User: The target is thioredoxin from Rhizopus.

Target sequence: MPGFTVPKDAADLNQILNNNKYVVIDFTATWCGPCRMITPILEQLSAKFENVVFVKVDVDELSDIAQEYAVRAMPTLYFMRDGEKVDDIVGANPGAITTKLQNLVA

Starting minibinder: DILDDMLNSDLTYEDFKRIVDRHFPDQPSLAFKLEAAITYKQAMGMIERDAKTEELRRKARRARERLKEIVRRLEEELR

In silico complex, binder last:
């Protein structure tokens, strides 16, 4: 199975956040080279952090979600615990992803 | 995926360019390739650190070293 869950809409995302203690939301776009650049890294990490649900939100297809979460730059990763944002990464910074994942599940 | 392609390649400069072009056909610039080289060099460091087998660790270390040289070469070409 791919390492990403793609919500259909905001209600689906809320259900995912309610049903999973640890979630990482990847705000991305097909036109964003740096966004696509980090995708294989996130896939690798999703296999390592099996207790974290990795969600992909395309800001063009799911613009209402991107607006709700106030996403202003791509890529943006939100680290969610118990439905609440506890951390983020703005920009392509693969070195920070592992550390923040370790902190999320600690 | 692109990380597997790089791990299983000799990763010459020409190999790197072909791999990136295959995965990002809409991003032909050398500036994008430089950003990719820097990014995937960091990713290979993560893979090396976390590798469960010596074979994967060796492949990741080699890929990282190749990407260091590719970064230098791209920086020179972009001057």
């Amino acid at each position: 199975m791919p390492g990403f869950t793609v919500p259909k809409d905001a209600a689906d995302l809320n259900q995912i956040l309610n049903n999973n203690k640890y979630v990482v939301i990847d705000f991305t776009a097909t036109w964003c080279g740096p966004c696509r650049m980090i995708t294989p890294i996130l896939e690798q990490l999703s296999a390592k952090f099996e207790n974290v649900v990795f969600v992909k939100v395309d800001v063009d297809e799911l613009s209402d979600i991107a607006q709700e979460y106030a996403v202003r730059a791509m890529p943006t990763l939100y680290f969610m615990r118990d439905g609440e944002k506890v951390d983020d990464i703005v920009g392509a910074n693969p070195g920070a992803i592992t550390t923040k994942l370790q902190n999320l599940v600690a | 995926d692109i990380l597997d392609d790089m791990l299983n390649s000799d990763l010459t400069y020409e190999d790197f360019k072909r791999i990136v072009d295959r995965h990002f056909p809409d991003q032909p610039s050398l500036a994008f390739k430089l950003e990719a080289a820097i990014t995937y060099k960091q990713a290979m460091g993560m893979i090396e650190r976390d590798a469960k087998t010596e074979e994967l660790r060796r492949k990741a270390r080699r890929a990282r070293e190749r990407l260091k040289e590719i970064v230098r070469r791209l920086e020179e070409e972009l001057r």

Expert: Every structure here is computed, and each verdict on binding is a prediction drawn from the modelled interface, not a measurement.

User: What happens when the binder's Asp4 goes to Glu?

Expert: Predicted binding is about the same. Neither side chain at this first-helix position stays in touch with the target, and the charge is unchanged. The binder's Gln42 loses contact with the target's Pro94, at no evident cost. The starting design remains the running best.

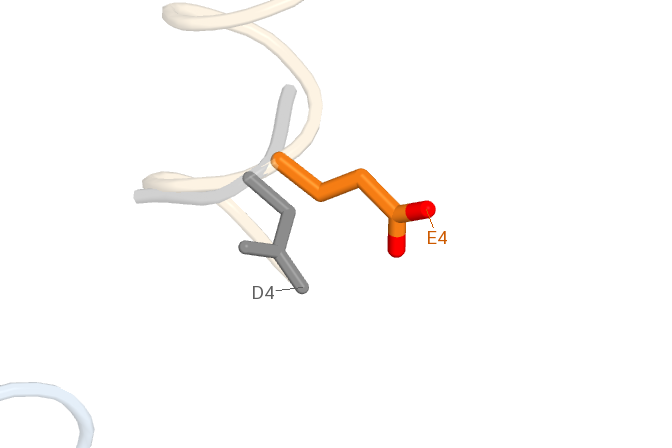
Asp4 to Glu, with the old side chain gray and the new one orange; target residues, blue in close-ups, are too distant to appear. The close-ups each come from a single predicted structure, whose polar contacts are dashed; only those that persist from model to model count as bonds in the text.

User: And Thr39 to Ile, in the binder's third helix?

Expert: This candidate is predicted to bind better. Both side chains rest against the target's Met37 and Pro94. Ile keeps the branched shape of Thr but has no hydroxyl, which probably suits these nonpolar neighbours. Ile39 joins the running best.

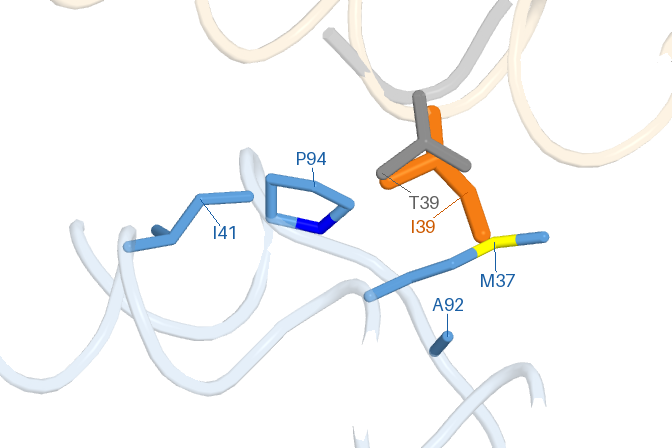
Thr39 to Ile, with the target's Met37, Ile41, Ala92 and Pro94.

User: What about His23 to Tyr together with Tyr40 to Met?

Expert: Predicted affinity falls, so neither is kept. His23, in the binder's second helix, only grazes the target's Arg36, and Tyr there makes no lasting contact. In the third helix, Met40 still lies against the target's Met37 but lacks the hydrogen bond Tyr40 makes to its backbone. The binder's Glu35 also leaves Met37. The lost bond is a plausible cause, though this pair cannot separate the replacements.

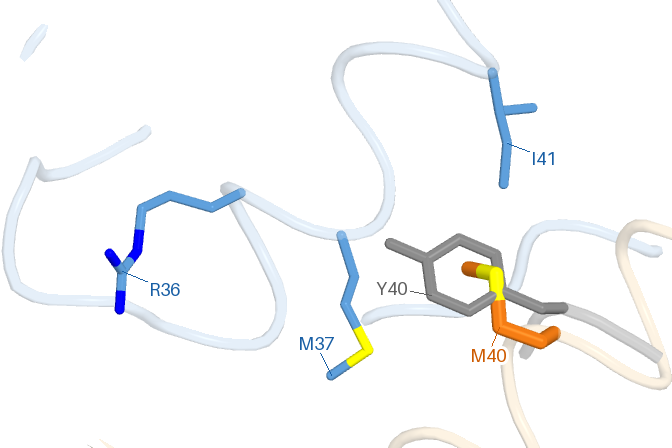
Tyr40 to Met, with the target's Arg36, Met37 and Ile41.

User: How does Ile39 to Leu fare?

Expert: The modelled interaction gets weaker. Leu keeps the target's Met37 and Pro94 and also reaches its Ile38 and Ile41. Elsewhere, the binder's Ile2 meets the target's Pro40, while Gln42 loses Pro94. Leu touches more, but its different branching may fit less well and shift the binder. Ile39 stays.

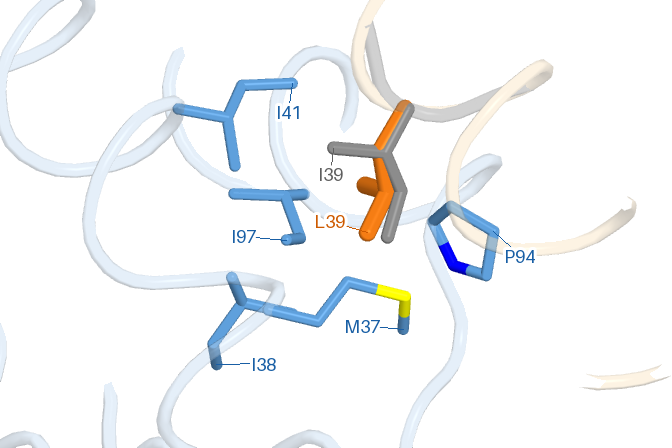
Ile39 to Leu, with the old binder laid onto the new pose near the target's Met37, Ile38, Ile41, Pro94 and Ile97.

User: What does Tyr40 to Val do?

Expert: The candidate is far less likely to bind, by the model. No reliable bound arrangement emerges, so there are no new contacts to read. Val cannot make Tyr's hydrogen bond to the backbone of the target's Met37, and is probably too short to replace the ring's packing. Tyr40 stays.

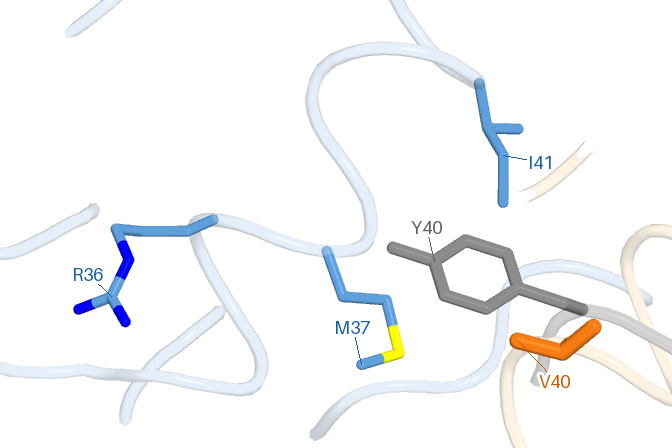
Tyr40 to Val, with the target's Arg36, Met37 and Ile41.

User: Suppose Ala36 goes to Leu and Ala43 to Val?

Expert: Predicted binding is much weaker, and the pair is dropped. These third-helix alanines sit against the target's Met37 and Ile41, respectively, but the candidate cannot be placed with confidence. Val branches right beside the backbone, which helices tend to disfavor, yet this result alone cannot assign the loss to either replacement.

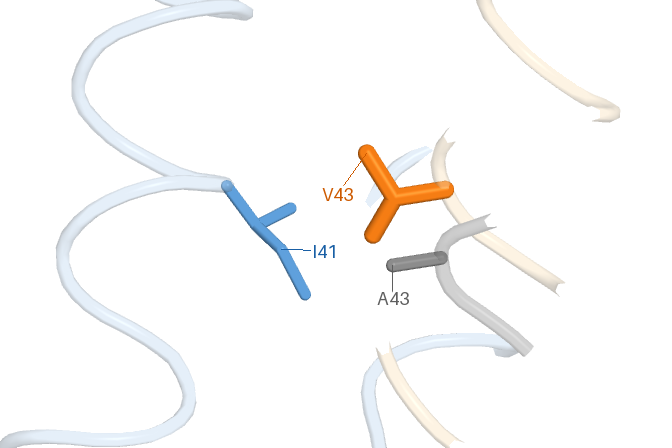
Ala43 to Val, with the target's Ile41.

User: And Glu35 to Tyr with Gln42 to Ser, both in the third helix?

Expert: This pair is predicted to bind worse. Tyr35 keeps Glu's contact with the target's Met37 and adds Pro34. Ser42 merely brushes the target's Pro94 and Gly95, whereas the longer Gln sits against Pro94. Either the shorter reach or the new ring could be responsible. The running best is unchanged.

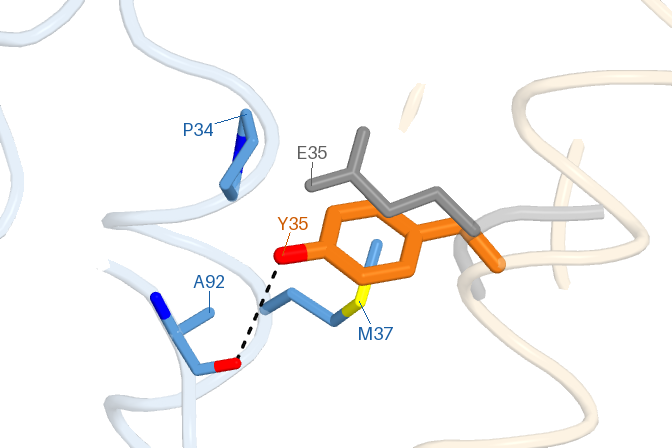
Glu35 to Tyr, with the target's Pro34, Met37 and Ala92.

User: What about Tyr40 to Met by itself?

Expert: Predicted affinity falls, so this replacement causes a loss even without Tyr23. Again the side chain touches the target's Met37 without the backbone hydrogen bond, and the binder's Glu35 loses Met37. Nonpolar contact alone seems insufficient here, and Tyr40 is retained.

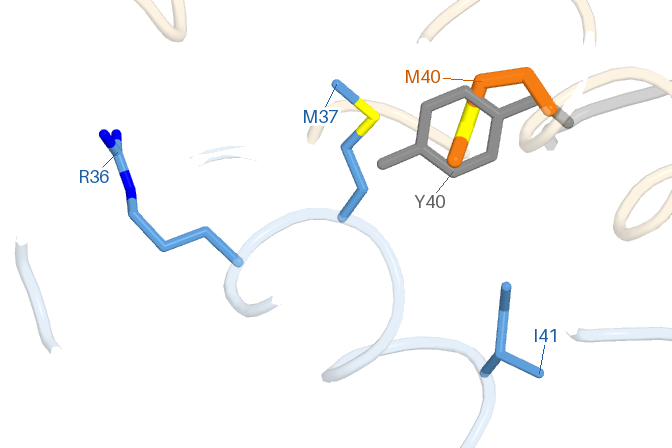
Tyr40 to Met, with the target's Arg36, Met37 and Ile41.

User: How about Met46 to Phe, further along that helix?

Expert: The modelled interaction weakens. Met46 nestles against the target's Ile41, Leu45 and Pro94, whereas Phe only skims Pro94 and Thr98. The binder gains contacts elsewhere, Ile2 with the target's Pro40, and Leu3 and Tyr40 with Ile41, but these do not compensate. A flexible chain probably follows this surface better than a rigid ring. Met46 stays.

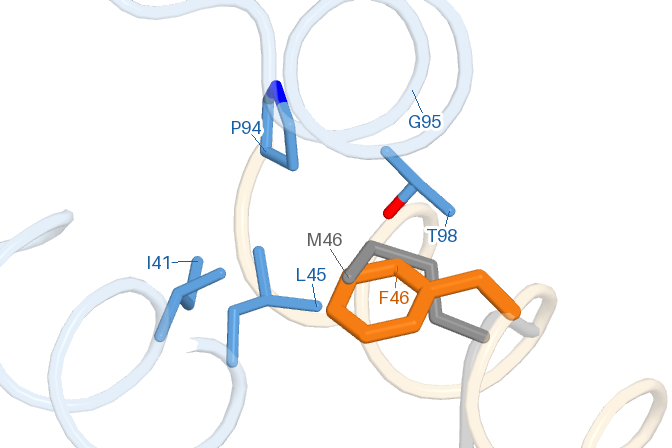
Met46 to Phe, with the target's Ile41, Leu45, Pro94, Gly95 and Thr98.

User: What comes of Glu35 to Ile?

Expert: Predicted binding is weaker, and Glu35 is kept. Glu lies against the target's Met37, but the Ile candidate has no dependable placement, so contacts cannot explain the result. Possibly Glu suits the helix better and can offer its carbon chain to Met37 while keeping its charge in water.

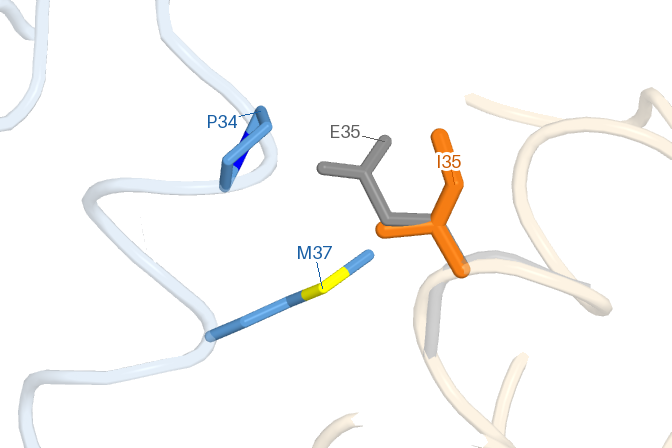
Glu35 to Ile, with the target's Pro34 and Met37.

User: And Phe24 to Trp combined with Glu35 to Asn?

Expert: The candidate is less likely to bind, by the model. In the binder's loop, Trp24 meets the target's Arg36 and Met37 just as Phe does, and Asn35 still touches Met37. The binder's Ile2 gains Pro40, and Leu3 and Tyr40 gain Ile41. These contacts do not account for the decline, and neither replacement is carried forward.

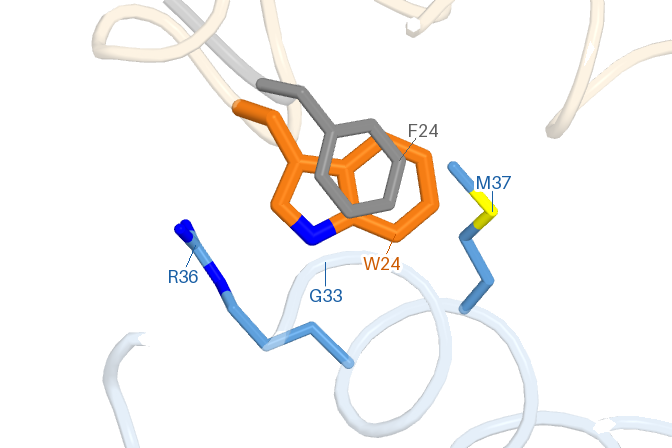
Phe24 to Trp, with the target's Gly33, Arg36 and Met37.

User: What about Leu3 to Glu with Glu35 to Thr?

Expert: Predicted affinity falls sharply, with no trustworthy model of the complex. Leu3, in the binder's first helix, normally covers the target's Pro40, a nonpolar ring that a charged group may suit poorly. Thr35 also replaces a side chain that touches the target's Met37. Their effects cannot be separated, and both are discarded.

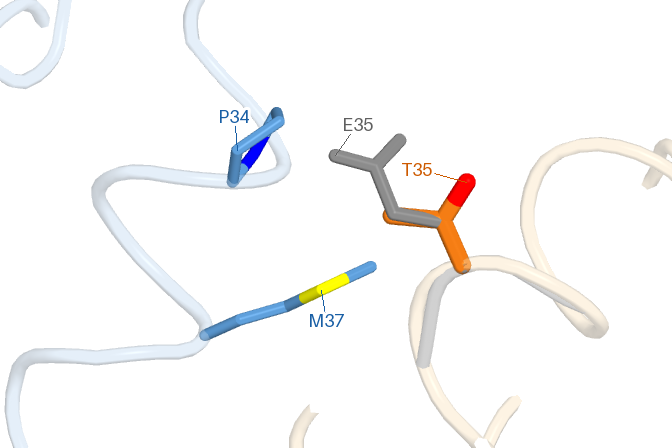
Glu35 to Thr, with the variant laid onto the earlier design's pose near the target's Pro34 and Met37.

User: How does Gln27 to Phe turn out, in the binder's loop?

Expert: Predicted binding is stronger. Gln makes only glancing contact with the target's Trp31, Gly33 and Arg36, while Phe settles against Gly33 and Arg36. Glycine has no side chain, so it likely leaves room for a flat ring. The binder's Ile2 also gains Pro40, and Leu3 and Tyr40 gain Ile41, which Met46 loses. Phe27 enters the running best.

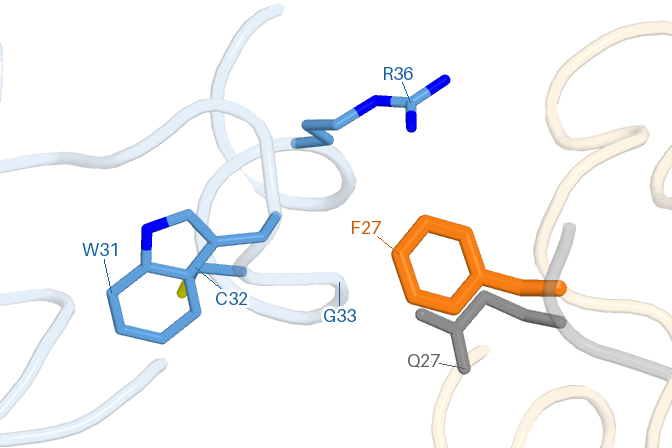
Gln27 to Phe, with the target's Trp31, Cys32, Gly33 and Arg36.

User: And Ile39 to Phe?

Expert: That candidate is predicted to bind far worse. In the running best, Ile39 rests on the target's Met37; Phe also reaches its Ile38, Ile41, Ala92 and Pro94. But the binder's Tyr40 loses Ile41, Met46 loses Pro94, and Asp50 loses its salt bridge to the target's Lys48. The ring may wedge the third helix out of place, so Ile39 remains.

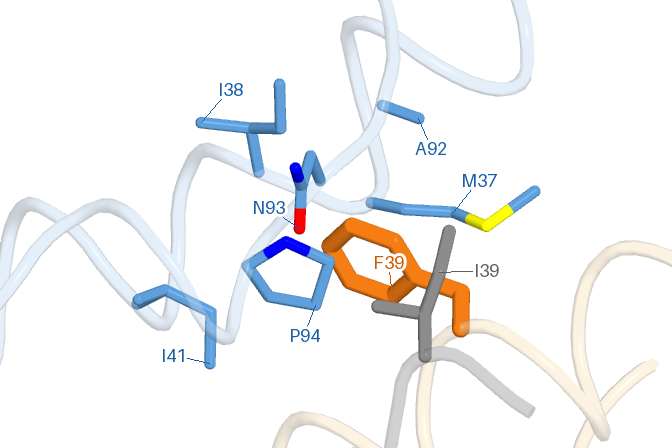
Ile39 to Phe, with the target's Met37, Ile38, Ile41, Ala92, Asn93 and Pro94.

User: What if the binder's Asp1 goes to Ser and its Ile38 to Lys?

Expert: The modelled interaction gets stronger, and both join the running best. Terminal Asp1 grazes the target's Pro40 and Gln44, while Ser has no persistent contact. Neither Ile nor Lys at position 38, in the third helix, engages the target. The binder's Gln42 gains a hydrogen bond to the backbone of the target's Gly95. Removing a negative charge near the target's Glu43 might help, but the benefit cannot be assigned to either replacement.

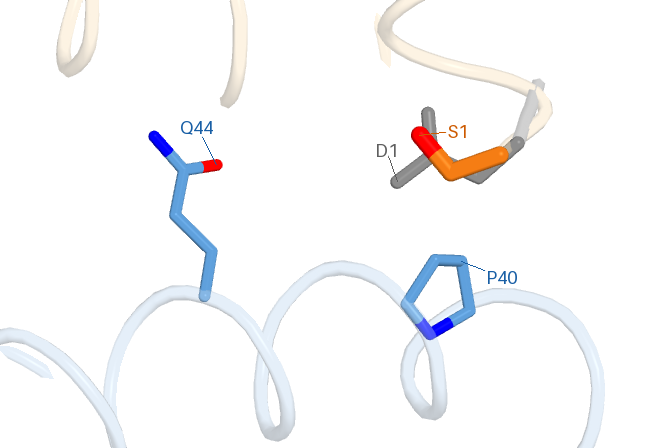
Asp1 to Ser, with the target's Pro40 and Gln44.

User: What happens with Ala43 to Glu?

Expert: Predicted affinity drops steeply. Like Ala, Glu touches the target's Ile41, but it brings a charge to a nonpolar spot, which is probably costly. The binder's Gln42 trades its hydrogen bond to Gly95 for simple contact, Met46 shifts from Pro94 to Gly95, and Ile47 leaves the target's Gln44. The running best stands.

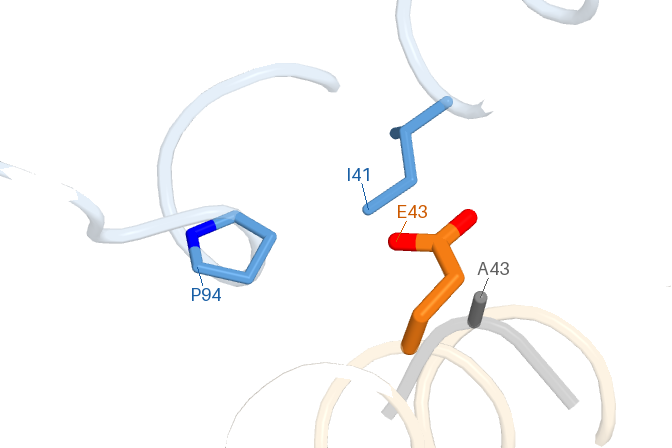
Ala43 to Glu, with the target's Ile41 and Pro94.

User: And Ala43 to Phe?

Expert: This one is predicted to bind better. Where Ala reaches only the target's Ile41, Phe spans Ile41, Gln44, Leu45 and Pro94, apparently filling a largely nonpolar space between target helices. The binder's Met46 gains Gly95 and Thr98, although Gln42 loses its hydrogen bond and Ile47 leaves Gln44. Phe43 is carried forward.

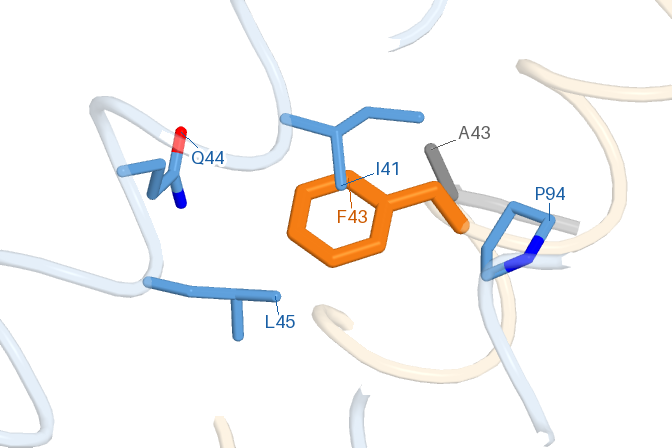
Ala43 to Phe, with the target's Ile41, Gln44, Leu45 and Pro94.

User: What about Phe43 to Ile?

Expert: Predicted binding is much weaker. Ile keeps the target's Ile41 and Pro94 but misses Gln44 and Leu45. The binder's Ile2 loses Pro40, Leu3 loses Gln44, and Phe27 loses Trp31. Phe24 gains Met37, Ile39 gains Ala92, and the Gln42 hydrogen bond returns, without making up the difference. Being nonpolar seems insufficient: Ile lacks the ring's reach and, like Val, branches beside the backbone. Phe43 stays.

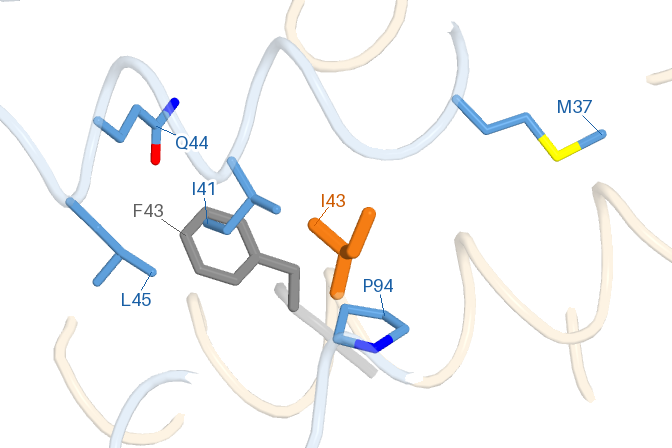
Phe43 to Ile, with the target's Met37, Ile41, Gln44, Leu45 and Pro94.

User: How does Ala36 to Leu do alone?

Expert: Predicted affinity is essentially unchanged, so Ala36 stays. Either side chain touches the target's Met37, and with Leu the binder's Leu3 loses Pro40 while Tyr40 loses packing against Met37 and Pro40. This tolerance hints that Val43 drives the loss in the earlier pair, though the surrounding design differs.

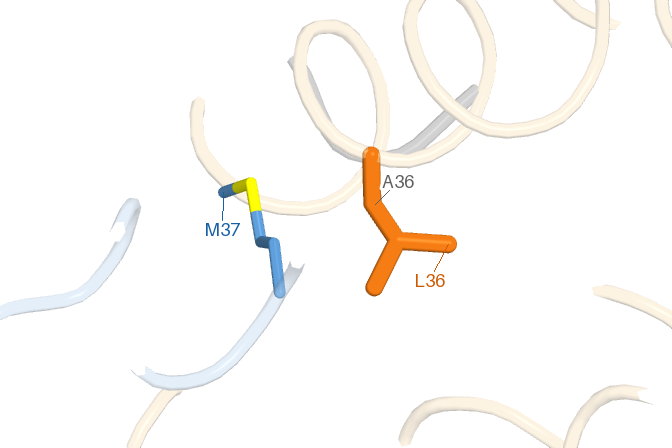
Ala36 to Leu, with the target's Met37.

User: Which design is best overall?

Expert: The one carrying Asp1 to Ser, Gln27 to Phe, Ile38 to Lys, Thr39 to Ile and Ala43 to Phe. It is predicted to bind far better than the start, with a confidently modelled interface.

Final sequence: SILDDMLNSDLTYEDFKRIVDRHFPDFPSLAFKLEAAKIYKQFMGMIERDAKTEELRRKARRARERLKEIVRRLEEELR

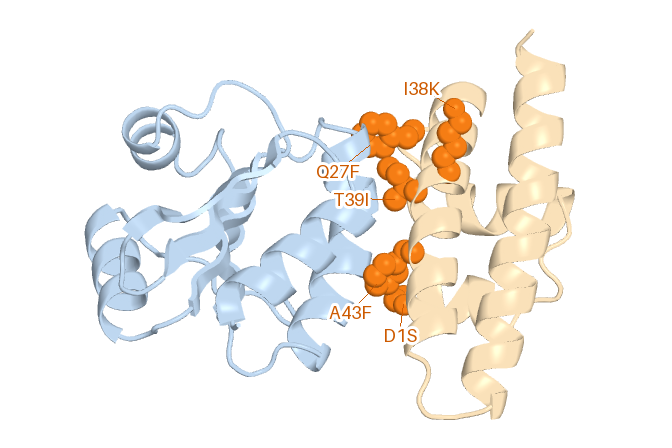
The final complex, with the target pale blue, the binder pale orange and side chains that differ from the start as orange spheres.

User: What does this target want from a binder?

Expert: The predictions favor a helix with well-fitted, mostly nonpolar side chains across the target's Met37, Ile41, Leu45 and Pro94. On the binder, that means Ile at 39, Tyr at 40 with its hydrogen bond to the Met37 backbone, Phe at 43 and flexible Met at 46. A ring at 27 covers the target's Trp31, Gly33 and Arg36, and none of the candidates altering Glu35 improves predicted binding.

The binder's Ile2 and Leu3 cover the target's Pro40, Phe32 rests on Gly33 and Met37, and Asp26 and Asp50 form salt bridges with Arg36 and Lys48, though none of these is varied alone.

The predictions disfavor Leu or Phe at 39, Met or Val at 40, Glu or Ile at 43, and Phe at 46. Extra contacts alone are a poor guide, since Phe adds them at both 39 and 43 with opposite effects on predicted binding.